# Nanobody mutations against a bacterial ferritin-like diiron protein

The target was a ferritin-like diiron domain-containing protein from Bacteria.

Target sequence: MDNTKVLACLNNILKLELAGVVRYTHYALMVQGPYRLSVVSWLREQAKESLTHAEAVGEHITSLGEHPTLKIGELLETHKHSTEDILNECLDHERSAIEAYYKLLKNIEGESIMLEEFSRTMIATEEMHEAELKKMLKDNF

Starting nanobody, numbered sequentially along its chain: QLQLVESGGGLVQAGGSMRLSCAASRNIVAYDMGWHRQAPGKQRELVAKIFDDDTEYADSVKGRFTISRDNTKNTVYLQMNSLKVEDTAVYYCAAYTYSEGETYWGQGTQVTVSS

In silico complex, binder last:
Amino acid sequence: MDNTKVLACLNNILKLELAGVVRYTHYALMVQGPYRLSVVSWLREQAKESLTHAEAVGEHITSLGEHPTLKIGELLETHKHSTEDILNECLDHERSAIEAYYKLLKNIEGESIMLEEFSRTMIATEEMHEAELKKMLKDNF
Amino acid sequence: QLQLVESGGGLVQAGGSMRLSCAASRNIVAYDMGWHRQAPGKQRELVAKIFDDDTEYADSVKGRFTISRDNTKNTVYLQMNSLKVEDTAVYYCAAYTYSEGETYWGQGTQVTVSS
Repeated sequence: MDNTKVLACLNNILKLELAGVVRYTHYALMVQGPYRLSVVSWLREQAKESLTHAEAVGEHITSLGEHPTLKIGELLETHKHSTEDILNECLDHERSAIEAYYKLLKNIEGESIMLEEFSRTMIATEEMHEAELKKMLKDNF
Repeated sequence: QLQLVESGGGLVQAGGSMRLSCAASRNIVAYDMGWHRQAPGKQRELVAKIFDDDTEYADSVKGRFTISRDNTKNTVYLQMNSLKVEDTAVYYCAAYTYSEGETYWGQGTQVTVSS
């Protein structure tokens, strides 16, 4: 196992998950319109899950005896505030998370059963979030 | 699917500078991004790669070329300084995926360095 590459993958995921806390919290404040309450509820749940995921990734970093990054991933101030724009930005973020967890999996496959199981579990979770967003975006806005 | 479009190529004198741009059809934060080149009669080779907070360069361009990205514009750049005739090639933008198991390629842009 290349611990340098694995640590880089884990820290990148940590940055993305922490950015998710901030981004989803912000999006929940910006949503307006007739379905605001249900969309805000989902967005706030995603912010909480993102924090939980950040903590889990951070624990893996410290279990390797390494220092977790204090950096936060890119927040992307687009000034686009329609519900459709917000949901598309969420979709991009979920896709980034999926890609980052796949990158981790590819660097640890066959070398760490614990990190493989973690990676696959997170991929499944994030792909379900992506699927939910795609369903929400199927409707015309 | 992700589409990549290169621009900024052309003719330049040796010792000159040129900046290539690669516009992506969607957000590129998730991807490791890179530039490759293919000189006449040669195989395509990696020039520069940008991933996370890090960069990687071919030895032949180290210190002369700089890869960068602007995720708000979904764009990757290659700043090429101190150009040499040997840098003449078609330059391709690449996005590497792990979830899909494939690399996305642009159409390429010609860079010609004259002596």

All structures and binding outcomes described here came from computation, and none was measured.

## CDR3 and its neighbours along the target's E99–K106 helix

Step 1 made three mutations in the starting binder: D52S and D53K in CDR2, and Y98F in CDR3. Together they were expected to weaken the complex greatly. Originally, binder D52 lay against target N12 and formed a salt bridge with K103, while binder D53 paired with target K15. The variant could not be placed reliably, so its contacts were unknown. Removing acids that faced lysines was a plausible cost, but no mutation could be blamed individually. The starting design remained the incumbent, the best design so far and the parent of the next variant.

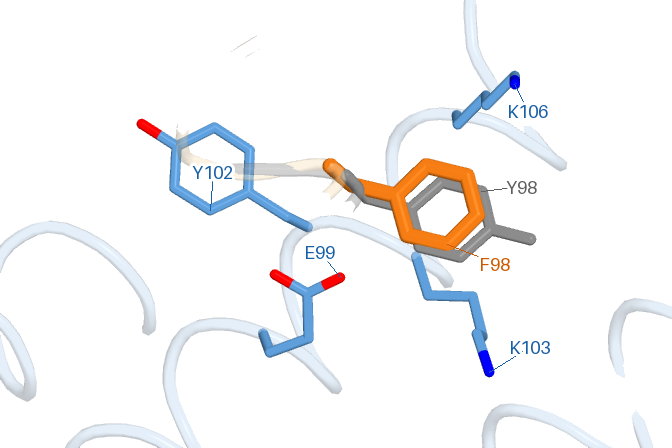
Binder mutation Y98F beside target E99, Y102, K103 and K106, with the old side chain in gray, the new one in orange and target residues in blue. Dashes in these pictures mark polar contacts in a single prediction; the description keeps to bonds found in a majority of the models.

Step 2 tried Y98R alone. In its presence, predicted binding was greatly diminished. Binder Y98 had rested against target Y102, K103 and K106, with a backbone hydrogen bond to E99. No dependable binding geometry emerged for the variant. An aromatic ring can lie along the hydrocarbon stems of lysines, whereas arginine probably brought unwelcome positive charge near their tips.

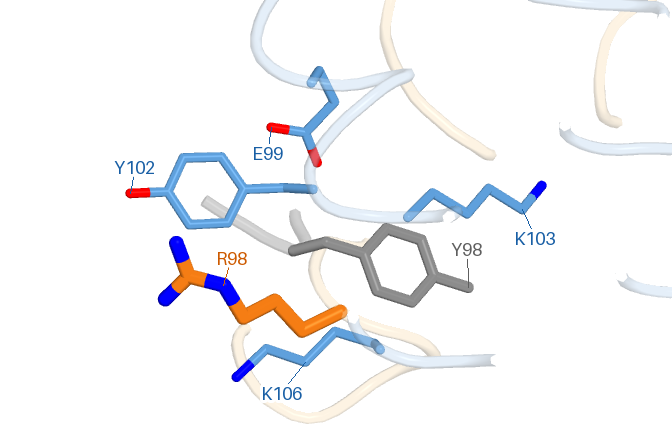
Y98R, with the variant laid onto the earlier design's pose, near target E99, Y102, K103 and K106.

Step 3 combined D32W in CDR1 with T97H in CDR3. The likely effect, as computed, was much weaker binding. Binder D32 had formed a salt bridge with target K103, and binder T97 had only grazed target E99. Tryptophan could not preserve that charge pair, and both replacements added bulk. With the variant's placement uncertain, either explanation remained a guess.

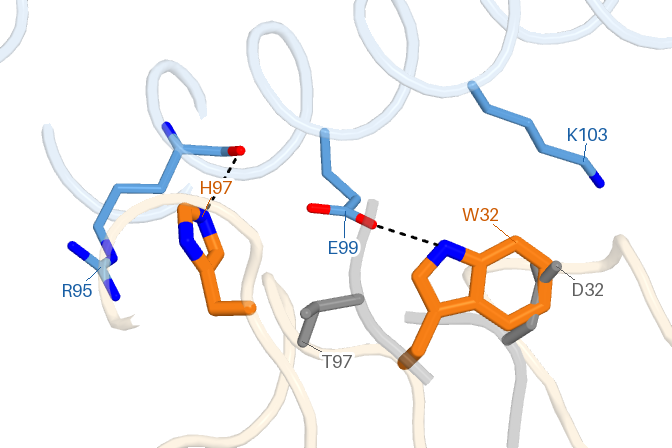
D32W and T97H with target R95, E99 and K103.

Step 4 introduced V29D in CDR1 along with D52S and Y98Q. With these, the binder was predicted to bind less tightly. Binder Q98 kept the tyrosine's partners, but D29 put an acid near target E74, which valine had merely brushed. Binder S52 had no lasting contact, and the salt bridges from CDR2 to target K103 and K15 both disappeared. Poorer charge matching may therefore have contributed.

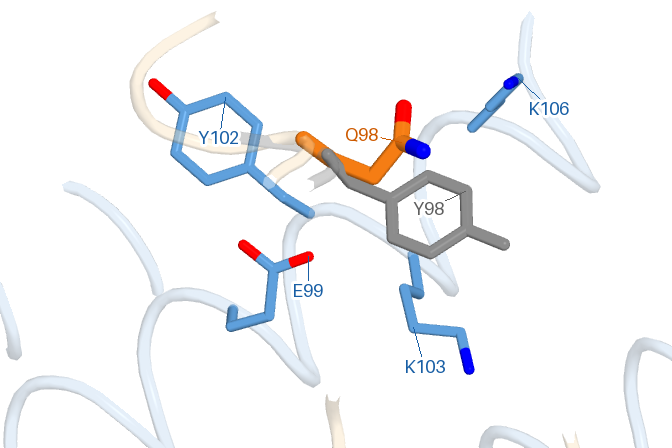
Y98Q among target E99, Y102, K103 and K106.

Step 5 brought together F51S in CDR2, T97R and Y98S. The modelled binder held the target less firmly. Binder position 51 lost its faint contact with target K103, and R97 reached target E99 no better than threonine had. The short S98 kept the backbone hydrogen bond but no longer touched target K106, and binder D53 lost its bridge to target K15. The step could not show which loss mattered most.

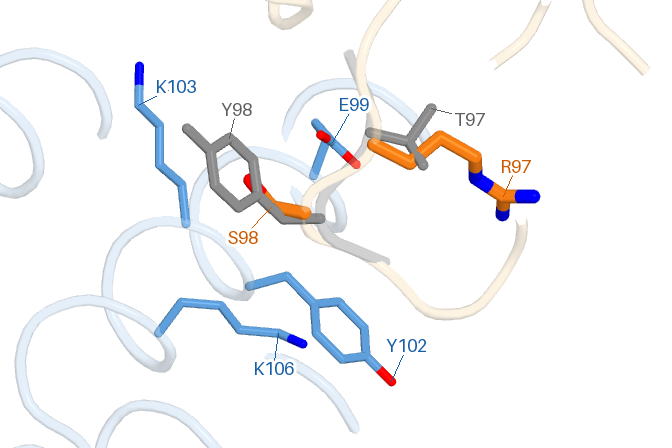
Y98S and T97R beside target E99, Y102, K103 and K106.

Step 6 made the single CDR3 mutation S99G, which was expected to weaken the complex. Binder S99 had hydrogen-bonded to target E99 through both backbone and side chain, and had leaned on target Y102. Glycine kept only the backbone bond, and binder A30 also lost contact with target E99. Having no side chain, glycine probably left a packing gap, and it may have loosened the loop.

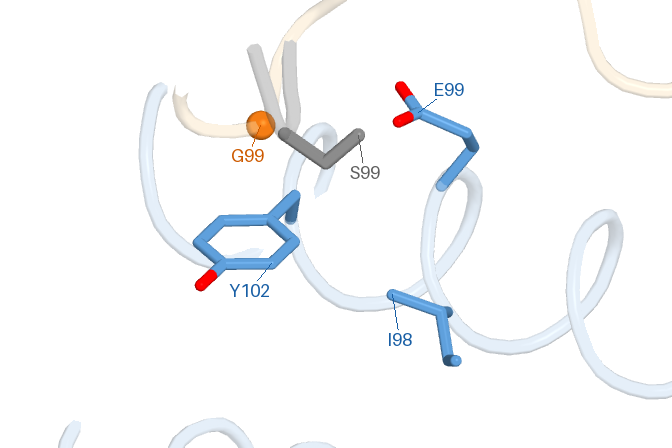
S99G beside target I98, E99 and Y102.

Step 7 tested Y98E, and in its presence computed binding was diminished. The glutamate kept the tyrosine's partners and added a salt bridge with target K106, but it also pressed against the acidic target E99. The binder shifted, bringing its F51 onto target K103 and taking its A30 off target S96 and E99. The new charge pair apparently did not repay the loss of the ring and the rearrangement.

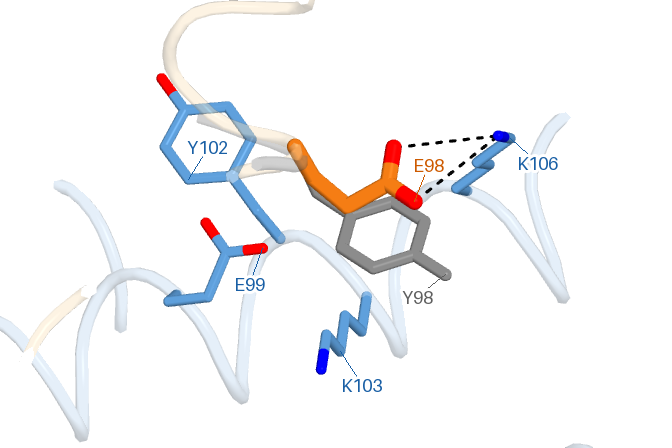
Y98E with target E99, Y102, K103 and K106.

Step 8 combined N27S in CDR1 with Y96R and Y98I in CDR3. The predicted effect was weaker binding. Binder S27 hydrogen-bonded to target D92, where asparagine had simply rested, and I98 retained the tyrosine's partners. Binder F51 and T97 even gained packing. However, binder R96 placed a positive charge near target K106, where Y96 had made no stable contact. That repulsion, or the missing ring at position 98, may have outweighed the gains.

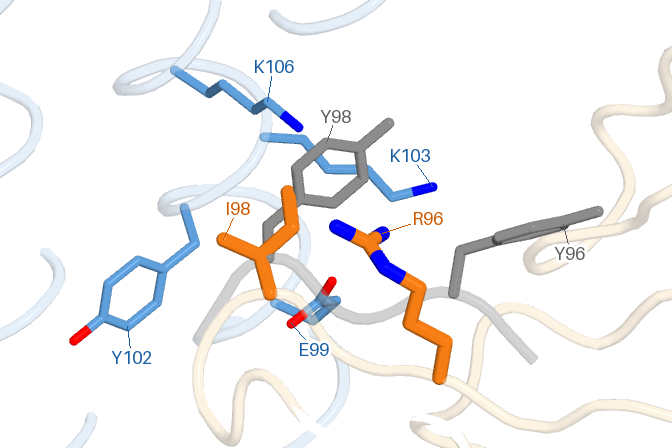
Y98I and Y96R near target E99, Y102, K103 and K106.

## CDR2 and the surface around target L16 and S96

Step 9 made D52H, still on the starting design. With it, the binder was predicted to bind more tightly. Aspartate had touched target N12 and paired with K103. Histidine instead settled against target L16 and S96 and hydrogen-bonded to E74 and S96. The binder shifted, so that its V29, A30 and F51 met target D92, R95 and S96, respectively. A ring able to cover the nonpolar leucine seemed to suit this site better than a small acid. The D52H design became the incumbent.

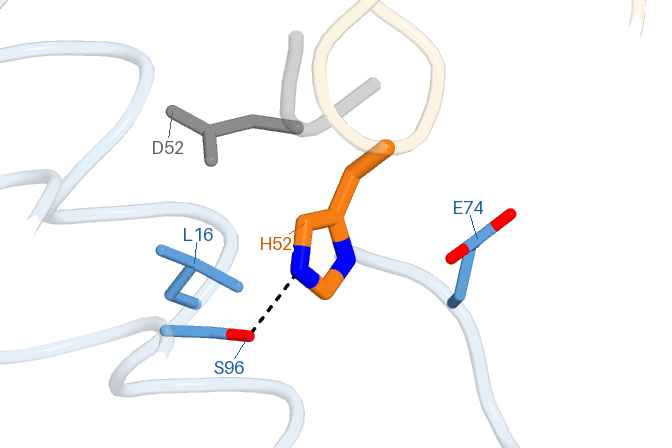
D52H, with the old binder laid onto the new pose, beside target L16, E74 and S96.

Step 10 paired the reversion H52D with Y96F. In the prediction, this binder held the target less firmly. The aspartate gave up the histidine's packing and hydrogen bonds and sat near the like charge of target E74. Binder K49 also came near target K103, and binder D54 lost a hydrogen bond to target N12. Neither ring at binder position 96 engaged the target consistently, so H52D was the likelier cause, in keeping with step 9.

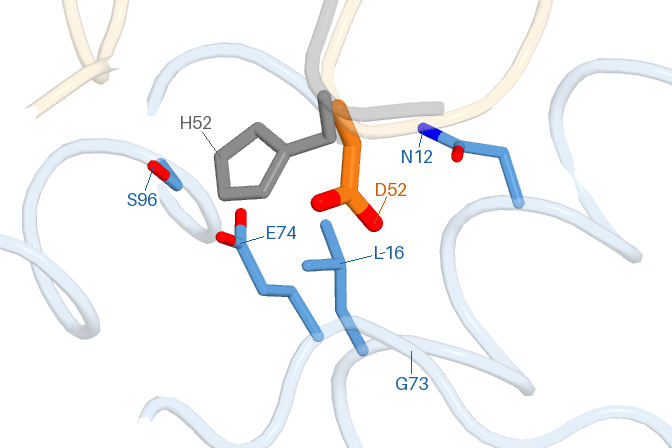
H52D among target N12, L16, G73, E74 and S96.

Step 11 applied F51Y, Y98R and S99L, a set expected to weaken the complex severely. In the incumbent, binder F51 lay across target S96, E99 and K103, while binder Y98 and S99 hydrogen-bonded to target E99. The variant gave no trustworthy arrangement to compare. Y98R had been very damaging alone in step 2 and was a reasonable suspect, though the other mutations were not cleared.

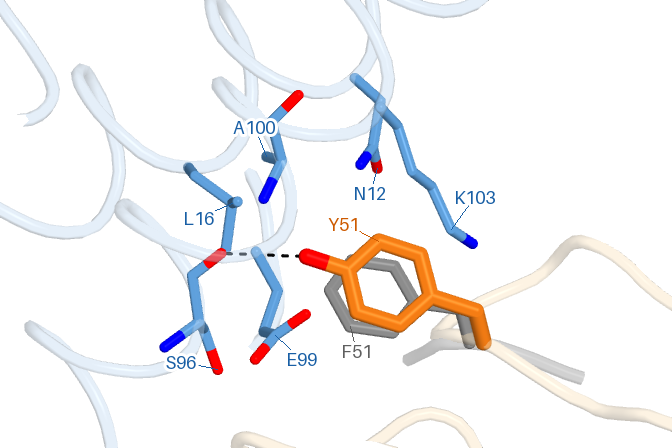
F51Y with target N12, L16, S96, E99, A100 and K103.

Step 12 introduced H52F and T97S. In their presence, modelled binding was enhanced. Binder F52 gave up the histidine's hydrogen bonds but covered target A100 as well as L16 and S96. Binder S97 hydrogen-bonded to target E99, where threonine had only packed. Elsewhere, binder N71 gained a hydrogen bond to target E74, and binder D32 lost its bridge to target K103. A nonpolar ring suits leucine and alanine, and a hydroxyl suits a carboxylate, so either mutation could have helped. Both were carried forward in the new incumbent.

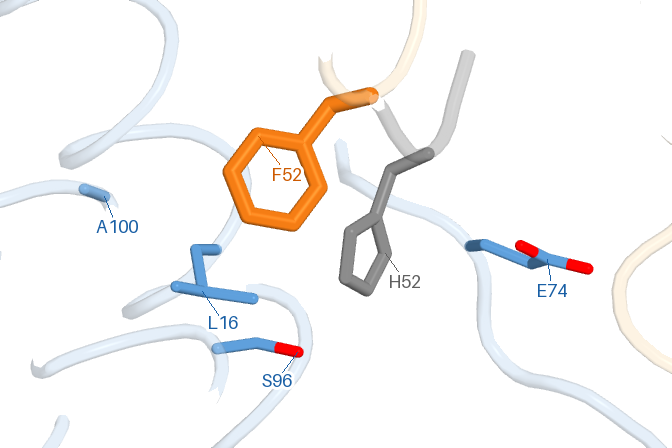
H52F beside target L16, E74, S96 and A100.

## The three loops across the target's helical face

Step 13 tried Y98E on this incumbent. The computed effect was far weaker binding. Glutamate kept the backbone bond to target E99 and the contacts with Y102, K103 and K106, but this time formed no salt bridge with K106. Binder N27 lost its hydrogen bond to target D92, and binder F51 came off target E99 and A100, although binder D32 regained target K103. As in step 7, replacing the ring seemed to disturb contacts well beyond CDR3.

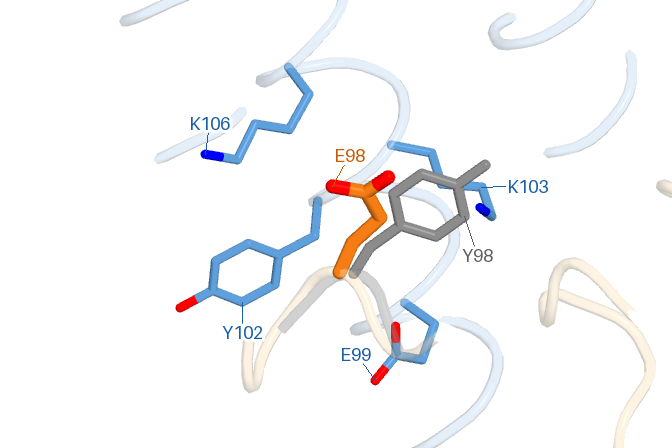
Y98E beside target E99, Y102, K103 and K106.

Step 14 combined the reversions F52D and S97T with E102K in the binder's CDR3. With these, the binder was expected to bind less tightly. Binder D52 touched target N12 and paired with K15, abandoning L16, S96 and A100. Binder T97 lost the serine's hydrogen bond to target E99, while binder position 102 had no persistent contact before or after. The result was consistent with undoing the earlier gains, although the charge reversal was not tested separately.

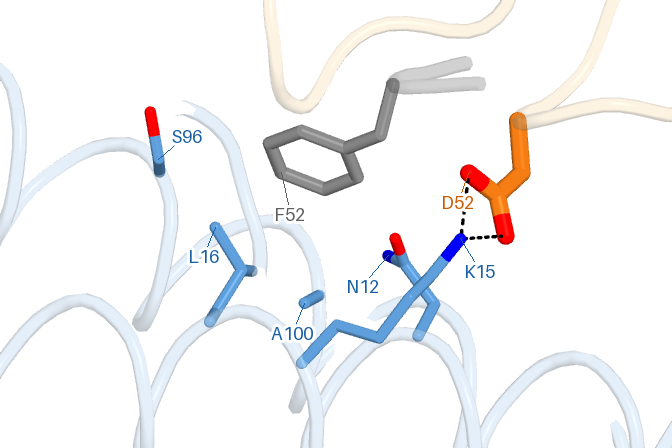
F52D among target N12, K15, L16, S96 and A100.

Step 15 made D32Y and S99A, and the modelled binder held the target less firmly. Binder Y32 lay against target K103, which the aspartate had only skimmed in this incumbent. Binder A99 lost the side-chain hydrogen bond to target E99 but kept the backbone bond and the contact with Y102. Meanwhile, binder F51 came away from target A100 and K103. The bulky tyrosine may have displaced it, but the two mutations were not separated.

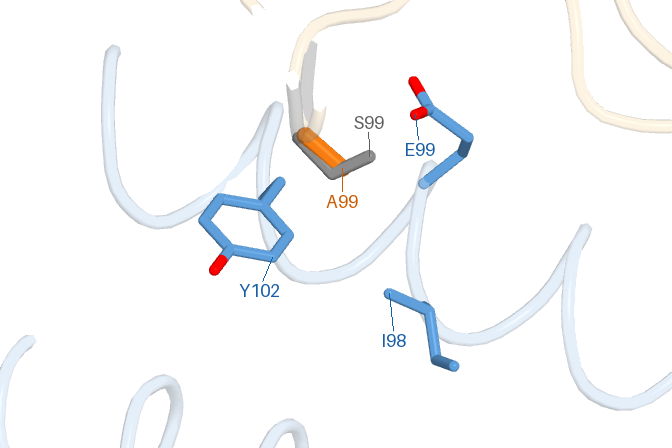
S99A beside target I98, E99 and Y102.

Step 16 tested F52W alone, which was predicted to weaken the complex. Tryptophan still covered target L16 and S96, but it touched N12 in place of A100. The larger ring perhaps fitted this patch less snugly, which suggested that shape mattered here along with aromatic character.

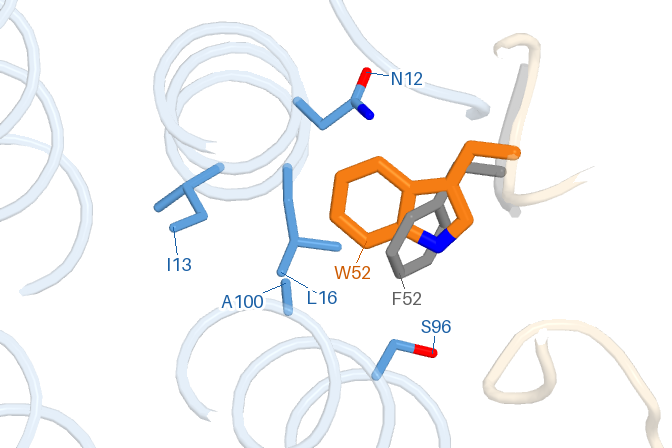
F52W with target N12, I13, L16, S96 and A100.

Step 17 paired A30R in CDR1 with Y98V. In their presence, predicted binding was diminished. Binder A30 had sat against target E99, whereas arginine lay against the positively charged target R95. Binder V98 kept the backbone bond but no longer reached target K103, and binder F51 and F52 both lost target A100. Charge repulsion and reduced packing were both plausible contributors.

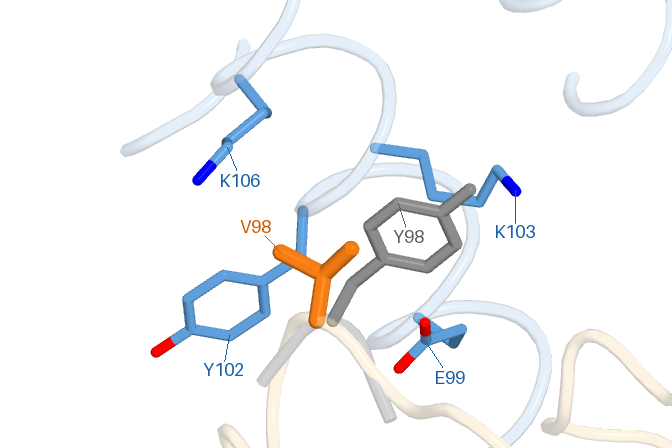
Y98V near target E99, Y102, K103 and K106.

Step 18 combined A30G, F51S and S99A. The expected effect was stronger binding. Binder G30 made only glancing contact with target S96 and E99, while binder N27 and the backbone of V29 gained hydrogen bonds to target S96. N27 also moved its bond with target D92 onto that residue's backbone. Binder S51 exchanged the ring's packing for a hydrogen bond to target K103, and A99 kept its backbone bond to target E99 and its contact with Y102. Smaller side chains may have let CDR1 seat more closely. F51S and S99A had each appeared in less favorable combinations, so the credit belonged to the set, which was kept.

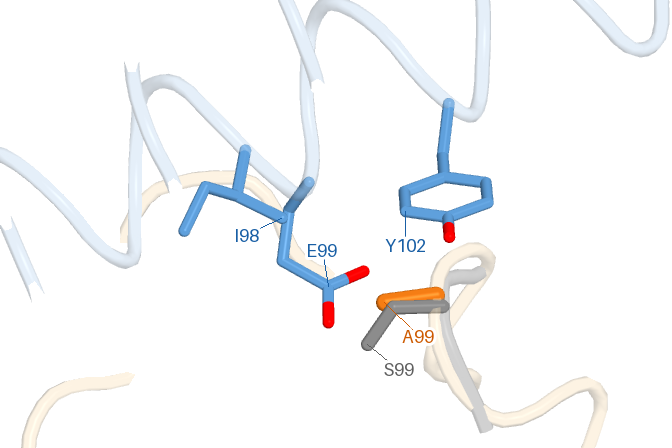
S99A with target I98, E99 and Y102.

## The whole interface

The step 18 design was the best overall, with far stronger predicted binding than the start and a confidently modelled interface. It carried A30G, F51S, D52F, T97S and S99A.

Final sequence: QLQLVESGGGLVQAGGSMRLSCAASRNIVGYDMGWHRQAPGKQRELVAKISFDDTEYADSVKGRFTISRDNTKNTVYLQMNSLKVEDTAVYYCAAYSYAEGETYWGQGTQVTVSS

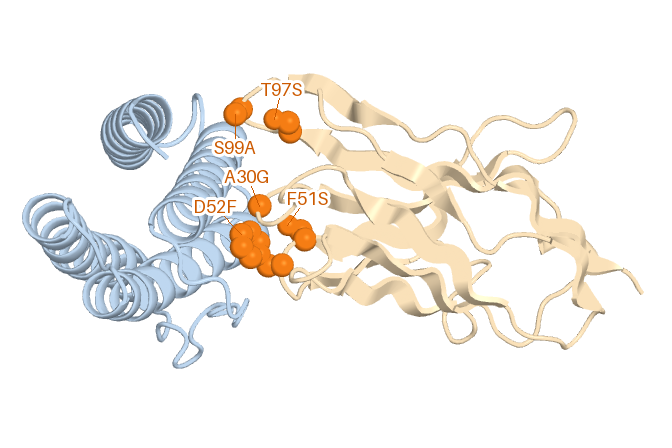
The whole final complex, with the target in pale blue, the binder in pale orange and the side chains that differ from the start as orange spheres.

The predictions favored a CDR3 anchored on target E99, through backbone hydrogen bonds at binder positions 98 and 99 and a serine hydroxyl at 97. They preferred tyrosine at 98, spread over target Y102, K103 and K106. Every variant that replaced it fared worse, though only arginine and glutamate were tested alone. At binder position 99, serine or alanine preserved the contact with target Y102 that glycine lost.

In CDR2, they favored a medium-sized ring at position 52 against target L16, with histidine ahead of aspartate and phenylalanine ahead of tryptophan. Small residues at binder positions 30 and 51 were favored in combination with A99, alongside CDR1 hydrogen bonds to target D92 and S96. The final model also paired binder D32 with target K103, binder D53 with target K15, and binder N71 with target E74.

The predictions generally disfavored designs that put positive charge near target R95, K103 or K106, placed an acid beside target E74, or carried a bulky ring at binder position 32. A new salt bridge did not rescue designs that gave up the ring at binder position 52 or 98.